Interviewer: The target is a bacterial cytoplasmic protein: MSECFRVRVECYAGYRGEEAPRRFTLGEKSTEVEEVLDRWLAPDHRYFKVRDPEGATYIMRQDVESQSWELILYDDGNA

The starting minibinder is: SLEEIIARLREAFERARESGQERDLEPATLNQALYTLIFEGEDRYGIRFSTAETLFVMRIADEVLREDPDATYAEFRDRLLAKLAAQ

The predicted pose of the binder on its target:
Amino acid sequence: MSECFRVRVECYAGYRGEEAPRRFTLGEKSTEVEEVLDRWLAPDHRYFKVRDPEGATYIMRQDVESQSWELILYDDGNA
Amino acid sequence: SLEEIIARLREAFERARESGQERDLEPATLNQALYTLIFEGEDRYGIRFSTAETLFVMRIADEVLREDPDATYAEFRDRLLAKLAAQ
């Protein structure tokens, strides 16, 4: 089983109406999104690959039906 | 082990082909398609990759794509599996 963590995500709507994460909170720690590196759709999920100001990258997905978010991959960039 | 990663990835590709999941990936880049295959594969087929295994596979996939940015899905799949086997 991949490691999935429930996360609260604050989004920002772009010119073309597509939402993108700008900040997310895992537990009590909030992290700013410095750059959205990639985004794509699957039938049941919207996926976002993002980078924080420290260079770590994250993949988060939003369940289309429930609108809930999961952090599904974390890479701190130090390896 | 590397052999187990390759076997699971090969199975995931086959299951996606058999189930028609590949059609859902058509508008995605190959990098996006591979992430979707891995993460949706757990939900759909019970084929699991650890975080470390996923990062490793994606690193190799990035190398394949740098070498041929215009690869088809089938070419990418085959080259990825071959490059993993050569590790």
């Amino acid at each position: 089983m991949s490691e999935c963590f429930r996360v609260r995500v604050e989004c920002y709507a772009g010119y073309r109406g597509e939402e993108a994460p700008r900040r997310f909170t895992l537990g009590e720690k909030s992290t700013e999104v410095e750059e959205v590196l990639d985004r794509w759709l699957a039938p049941d999920h919207r996926y976002f690959k993002v980078r924080d100001p420290e260079g770590a990258t994250y993949i988060m997905r939003q369940d289309v039906e429930s609108q809930s978010w999961e952090l599904i991959l974390y890479d701190d960039g130090n390896a | 082990s590397l052999e187990e990663i390759i076997a699971r990835l090969r199975e995931a590709f086959e299951r996606a082909r058999e189930s028609g999941q590949e059609r859902d990936l058509e508008p995605a880049t190959l990098n996006q398609a591979l992430y979707t295959l891995i993460f949706e594969g757990e939900d759909r087929y019970g084929i699991r990759f650890s975080t470390a295994e996923t990062l490793f596979v994606m690193r190799i996939a990035d190398e394949v794509l740098r070498e041929d940015p215009d690869a088809t899905y089938a070419e990418f799949r085959d080259r990825l599996l071959a490059k993993l086997a050569a590790q």

Designer: All structures and binding outcomes here are computed, and none is measured.

Interviewer: The first step is E42R, in the binder's helix 3. The glutamate rests against target M1 and hydrogen-bonds to S2. What happens?

Designer: The edit is predicted to boost binding and becomes part of the template, the best design so far. Arginine only grazes target S2 and I72, but binder F39 now reaches target L73, so the benefit may be indirect.

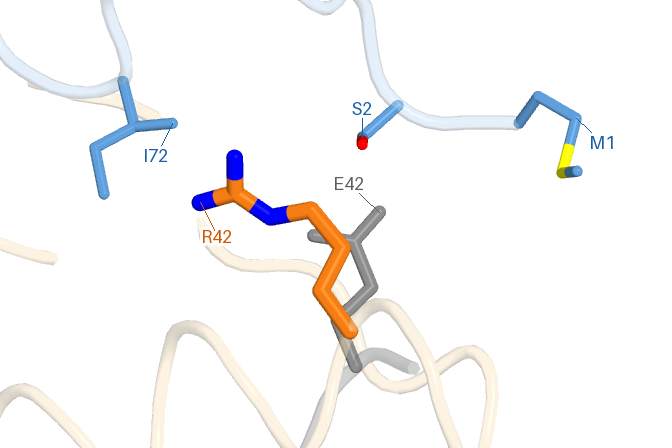
E42R near target M1, S2 and I72, with the old side chain gray, the new one orange and target residues blue. Here and below, any dashes link polar atoms that lie close in one sampled model; a bond that most other predictions lack is treated as absent in the text.

Interviewer: Binder F39, also in helix 3, nestles among target Y47, I59, I72 and L73. What about F39Y?

Designer: A large predicted loss, so F39 stays. Tyrosine makes hydrogen bonds involving target R61 and I72 but loses I59 and L73, and binder E40 loses its salt bridge to R61. The hydroxyl probably fits poorly in this hydrophobic patch.

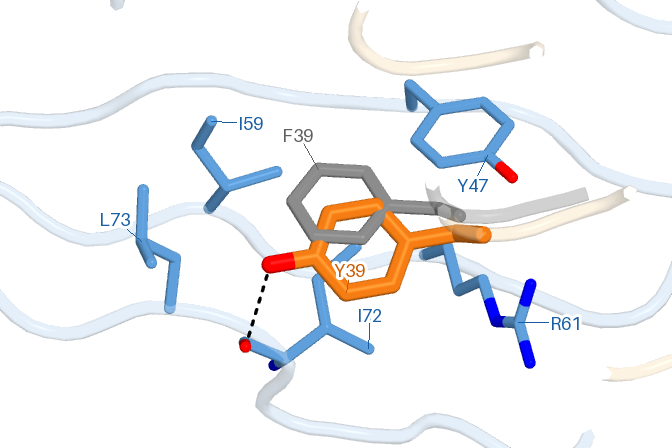
F39Y with target Y47, I59, R61, I72 and L73.

Interviewer: In helix 2, binder Q21 has no lasting contact with the target. How does Q21F fare?

Designer: It is computed to be favorable and joins the template. The ring lies against target P43, plausibly covering nonpolar surface on that loop, as aromatic rings often do with proline.

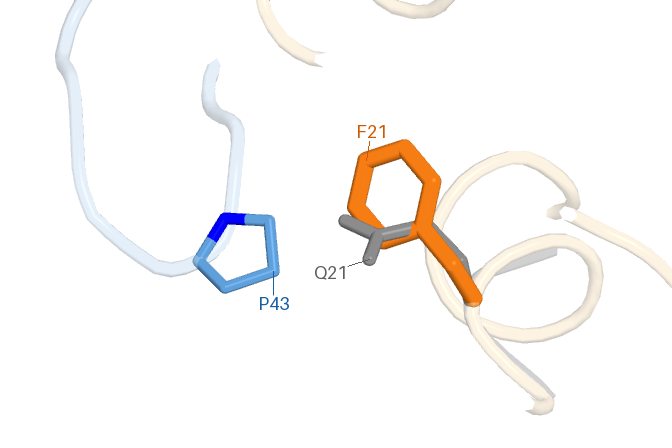
Q21F beside target P43.

Interviewer: Binder T36, in helix 3, hydrogen-bonds to target W40. What does T36V do?

Designer: It is predicted to destabilize the complex greatly, and the template keeps threonine. Valine touches target W40, A42 and Y47, while binder Q32 loses its packing against target D38. Since valine is about threonine's size, the missing hydrogen bond is the likely cause.

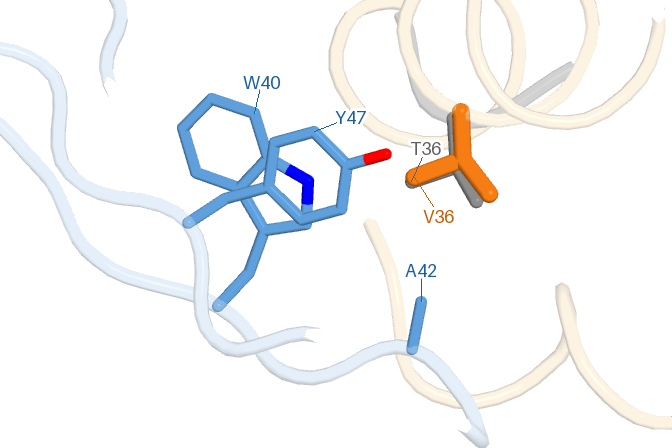
T36V with target W40, A42 and Y47.

Interviewer: A turn along, binder E40 hydrogen-bonds to target H45 and Y47 and pairs with R61, but sits near the negative D44. And E40A?

Designer: Predicted binding is about unchanged, so E40 remains. Alanine just brushes target Y47 and R61. Relief from charge repulsion may offset the lost polar bonds.

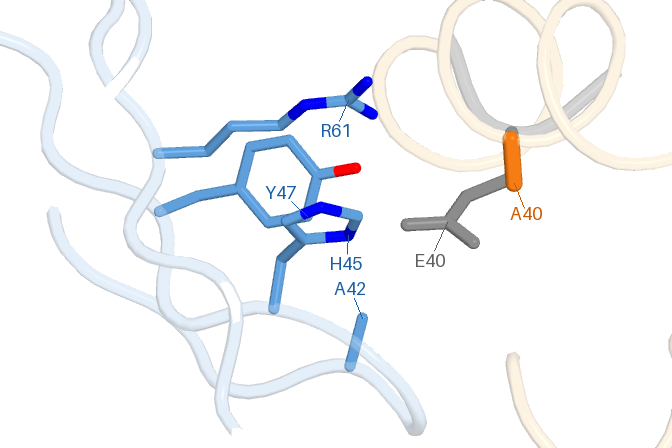
E40A with target A42, H45, Y47 and R61.

Interviewer: Earlier in that helix, binder Q32 hydrogen-bonds to target D38 and leans on both D38 and W40. What follows from Q32A?

Designer: It is computed to be strongly unfavorable and is dropped. Alanine retains only the W40 contact, suggesting that glutamine's reach and polar bond to D38 matter.

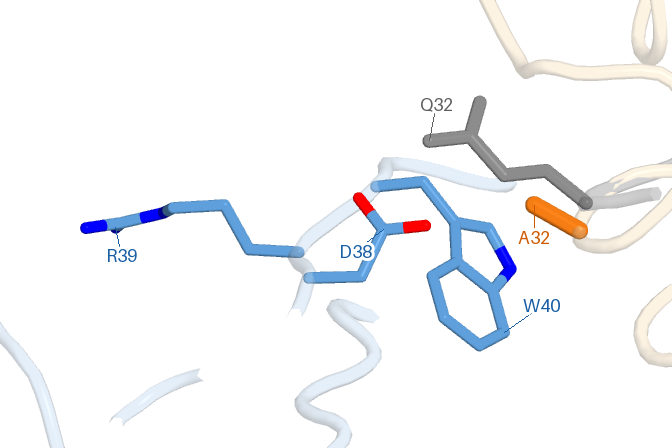
Q32A with target D38, R39 and W40.

Interviewer: In helix 4, binder T51 touches target L73. How about T51W?

Designer: A predicted gain, which the template takes on. Tryptophan spreads across target F5, L71, I72, L73 and Y74 and hydrogen-bonds to the I72 backbone. Binder R42 also gains a salt bridge with target E70. The indole probably suits this strand by offering both a broad nonpolar face and a hydrogen-bond donor.

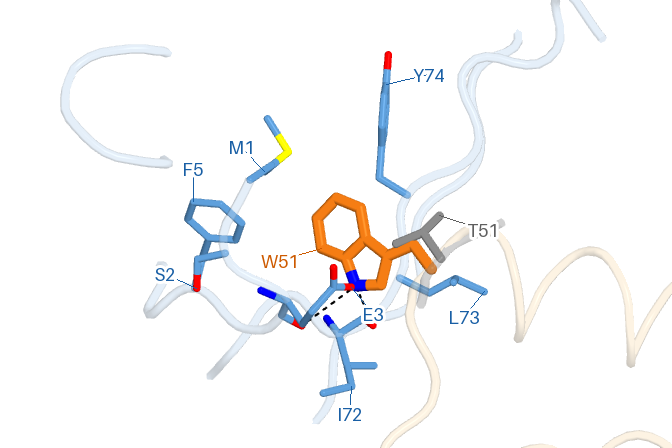
T51W with target residues including F5, I72, L73 and Y74.

Interviewer: Binder D43, in helix 3, forms a salt bridge with target R61. What comes of D43L?

Designer: It is computed to be roughly neutral, and D43 stays. Leucine skims target H45 and R61. Binder R42 loses its bridge to target E70, but like-charge encounters of binder E40 and R42 with the target also disappear, so the effects may cancel.

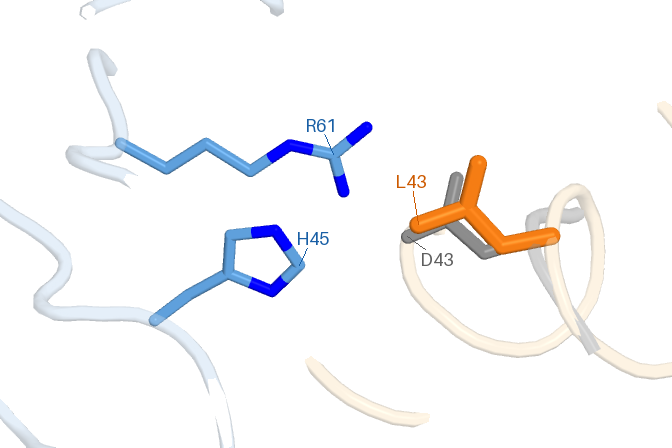
D43L with target H45 and R61.

Interviewer: Back at binder T36, with its hydrogen bond to target W40, what does T36L give?

Designer: It is predicted to diminish binding and is set aside. Leucine meets target W40, A42 and Y47, and binder E40 gains some packing, but binder F21 and Y35 lose target P43 and L73, respectively. As with valine, nonpolar contact seems unable to replace the hydroxyl.

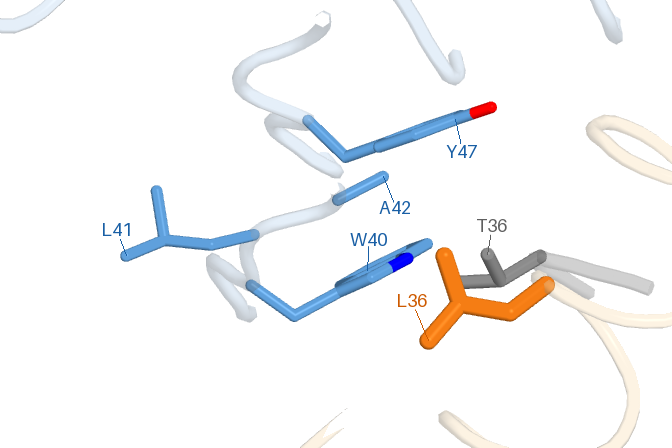
T36L with target W40, L41, A42 and Y47.

Interviewer: Binder R44, in helix 3, makes a salt bridge to target D44. What about R44E?

Designer: The edit is predicted to destabilize the complex, so arginine stays. Glutamate puts a negative charge beside target D44, presumably turning attraction into repulsion.

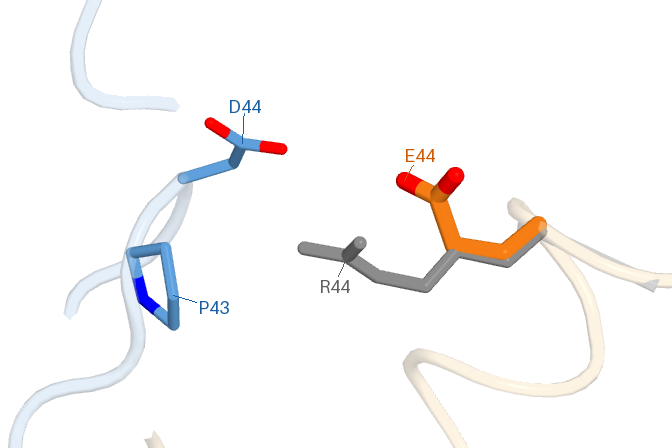
R44E beside target P43 and D44.

Interviewer: Binder W51 covers target F5 and L71 through Y74, bonding to the I72 backbone. How does the step to W51E go?

Designer: A predicted loss, and the template keeps W51. Glutamate touches target Y74 and hydrogen-bonds to its backbone, which apparently cannot make up for the ring's wide coverage.

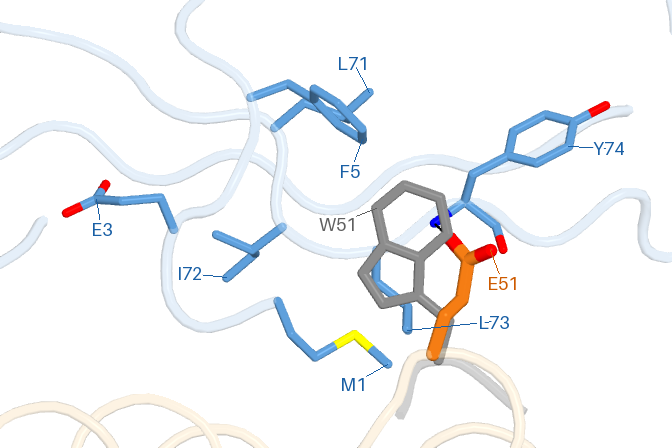
W51E with target residues including F5, L71, I72, L73 and Y74.

Interviewer: Binder L55, in helix 4, sits against target L73 and D75. And L55M?

Designer: It is computed to be unfavorable, so leucine remains. Methionine has the same partners, which leaves no local explanation. The cost may lie elsewhere, as binder F39 loses target L73 and binder R42 loses its bridge to target E70.

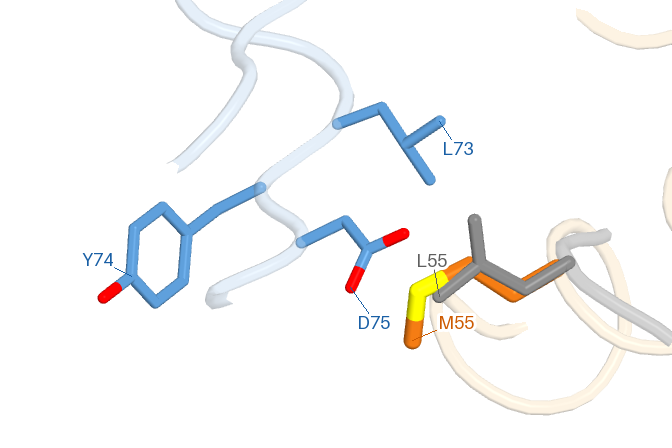
L55M with target L73, Y74 and D75.

Interviewer: Binder F49 lies in a loop and makes no consistent target contact. What happens with F49S?

Designer: It is predicted to diminish binding sharply, and F49 stays. No reliable bound arrangement emerges, so contacts cannot explain it. Perhaps the ring supports the binder's own fold between helices 3 and 4.

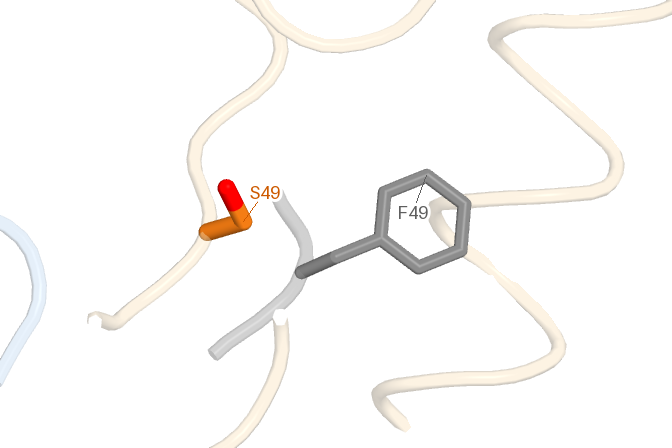
F49S, with no target residue near enough to draw.

Interviewer: Returning to binder L55, against target L73 and D75, what does L55Y do?

Designer: That is a large predicted loss, leaving the template as it is. Tyrosine touches and hydrogen-bonds to target D75 but gives up L73. The ring may be too bulky to sit where leucine does.

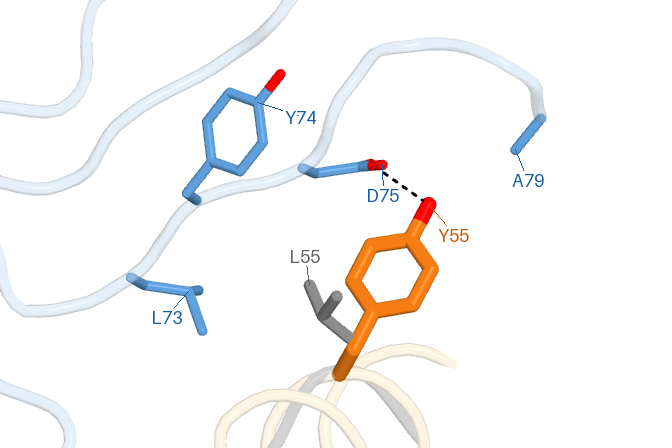
L55Y with target L73, Y74, D75 and A79.

Interviewer: Binder F39 still contacts target Y47, I59, I72 and L73. How does F39Y fare now that the template carries F21 and W51?

Designer: Again it is computed to be strongly unfavorable and is not kept. Tyrosine holds target Y47 and I72 but loses I59 and L73, so the mismatch seems to belong to the site itself.

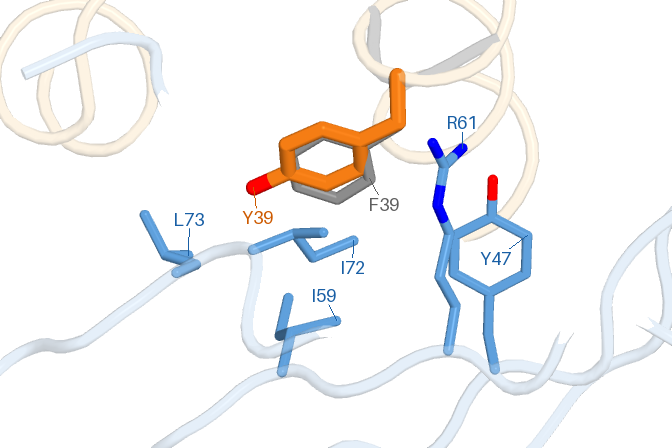
F39Y among target Y47, I59, R61, I72 and L73.

Interviewer: And F39I, starting from those same phenylalanine contacts?

Designer: It is predicted to destabilize the complex, though less than tyrosine, and F39 remains. Isoleucine likewise keeps only target Y47 and I72, while binder R42 and R44 lose their salt bridges. It is probably too short to span the patch.

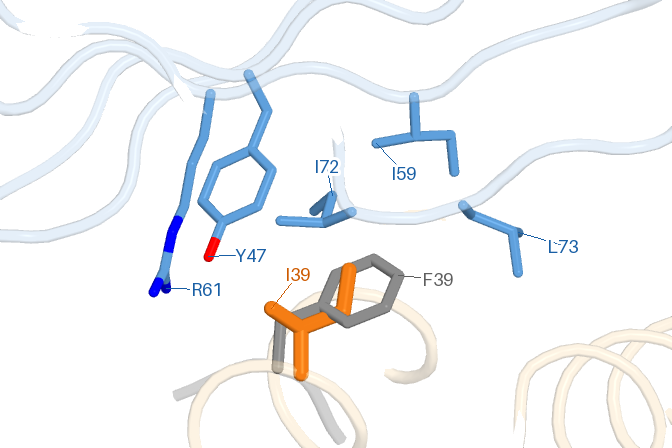
F39I with target Y47, I59, R61, I72 and L73.

Interviewer: Which design ranks best overall?

Designer: The one carrying E42R, Q21F and T51W, a large predicted gain over the start: SLEEIIARLREAFERARESGFERDLEPATLNQALYTLIFEGRDRYGIRFSWAETLFVMRIADEVLREDPDATYAEFRDRLLAKLAAQ

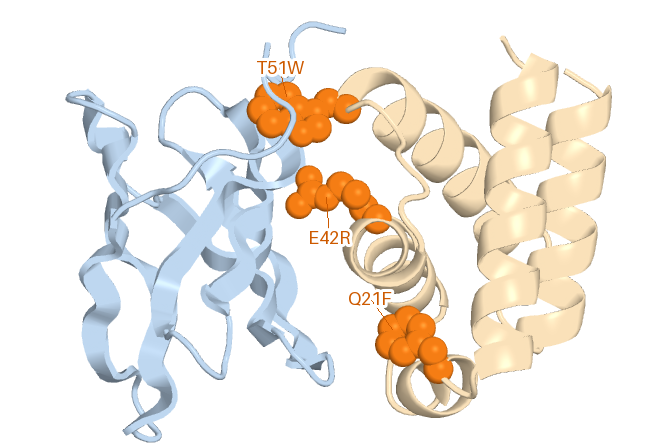
The whole final complex, with the target pale blue, the binder pale orange and side chains that differ from the start as orange spheres.

Interviewer: What does this target want from a binder?

Designer: The predictions favor closely fitted nonpolar side chains on the target's strands: binder F39 among Y47, I59, I72 and L73, binder W51 along L71 to Y74, and binder L55 against L73. Beside these, they favor hydrogen bonds from binder Q32 to target D38 and from binder T36 to target W40.

Around that core, they prefer phenylalanine at binder position 21, against target P43, and arginine over glutamate at 42 and 44, near target E70 and D44. Binder positions 40 and 43 look more tolerant, each giving up its charge with little predicted change.

They argue against tyrosine or isoleucine at binder position 39, methionine or tyrosine at 55, glutamate at 51, and nonpolar replacements at 32 or 36. They also favor keeping binder F49, since a residue can matter without steadily touching the target.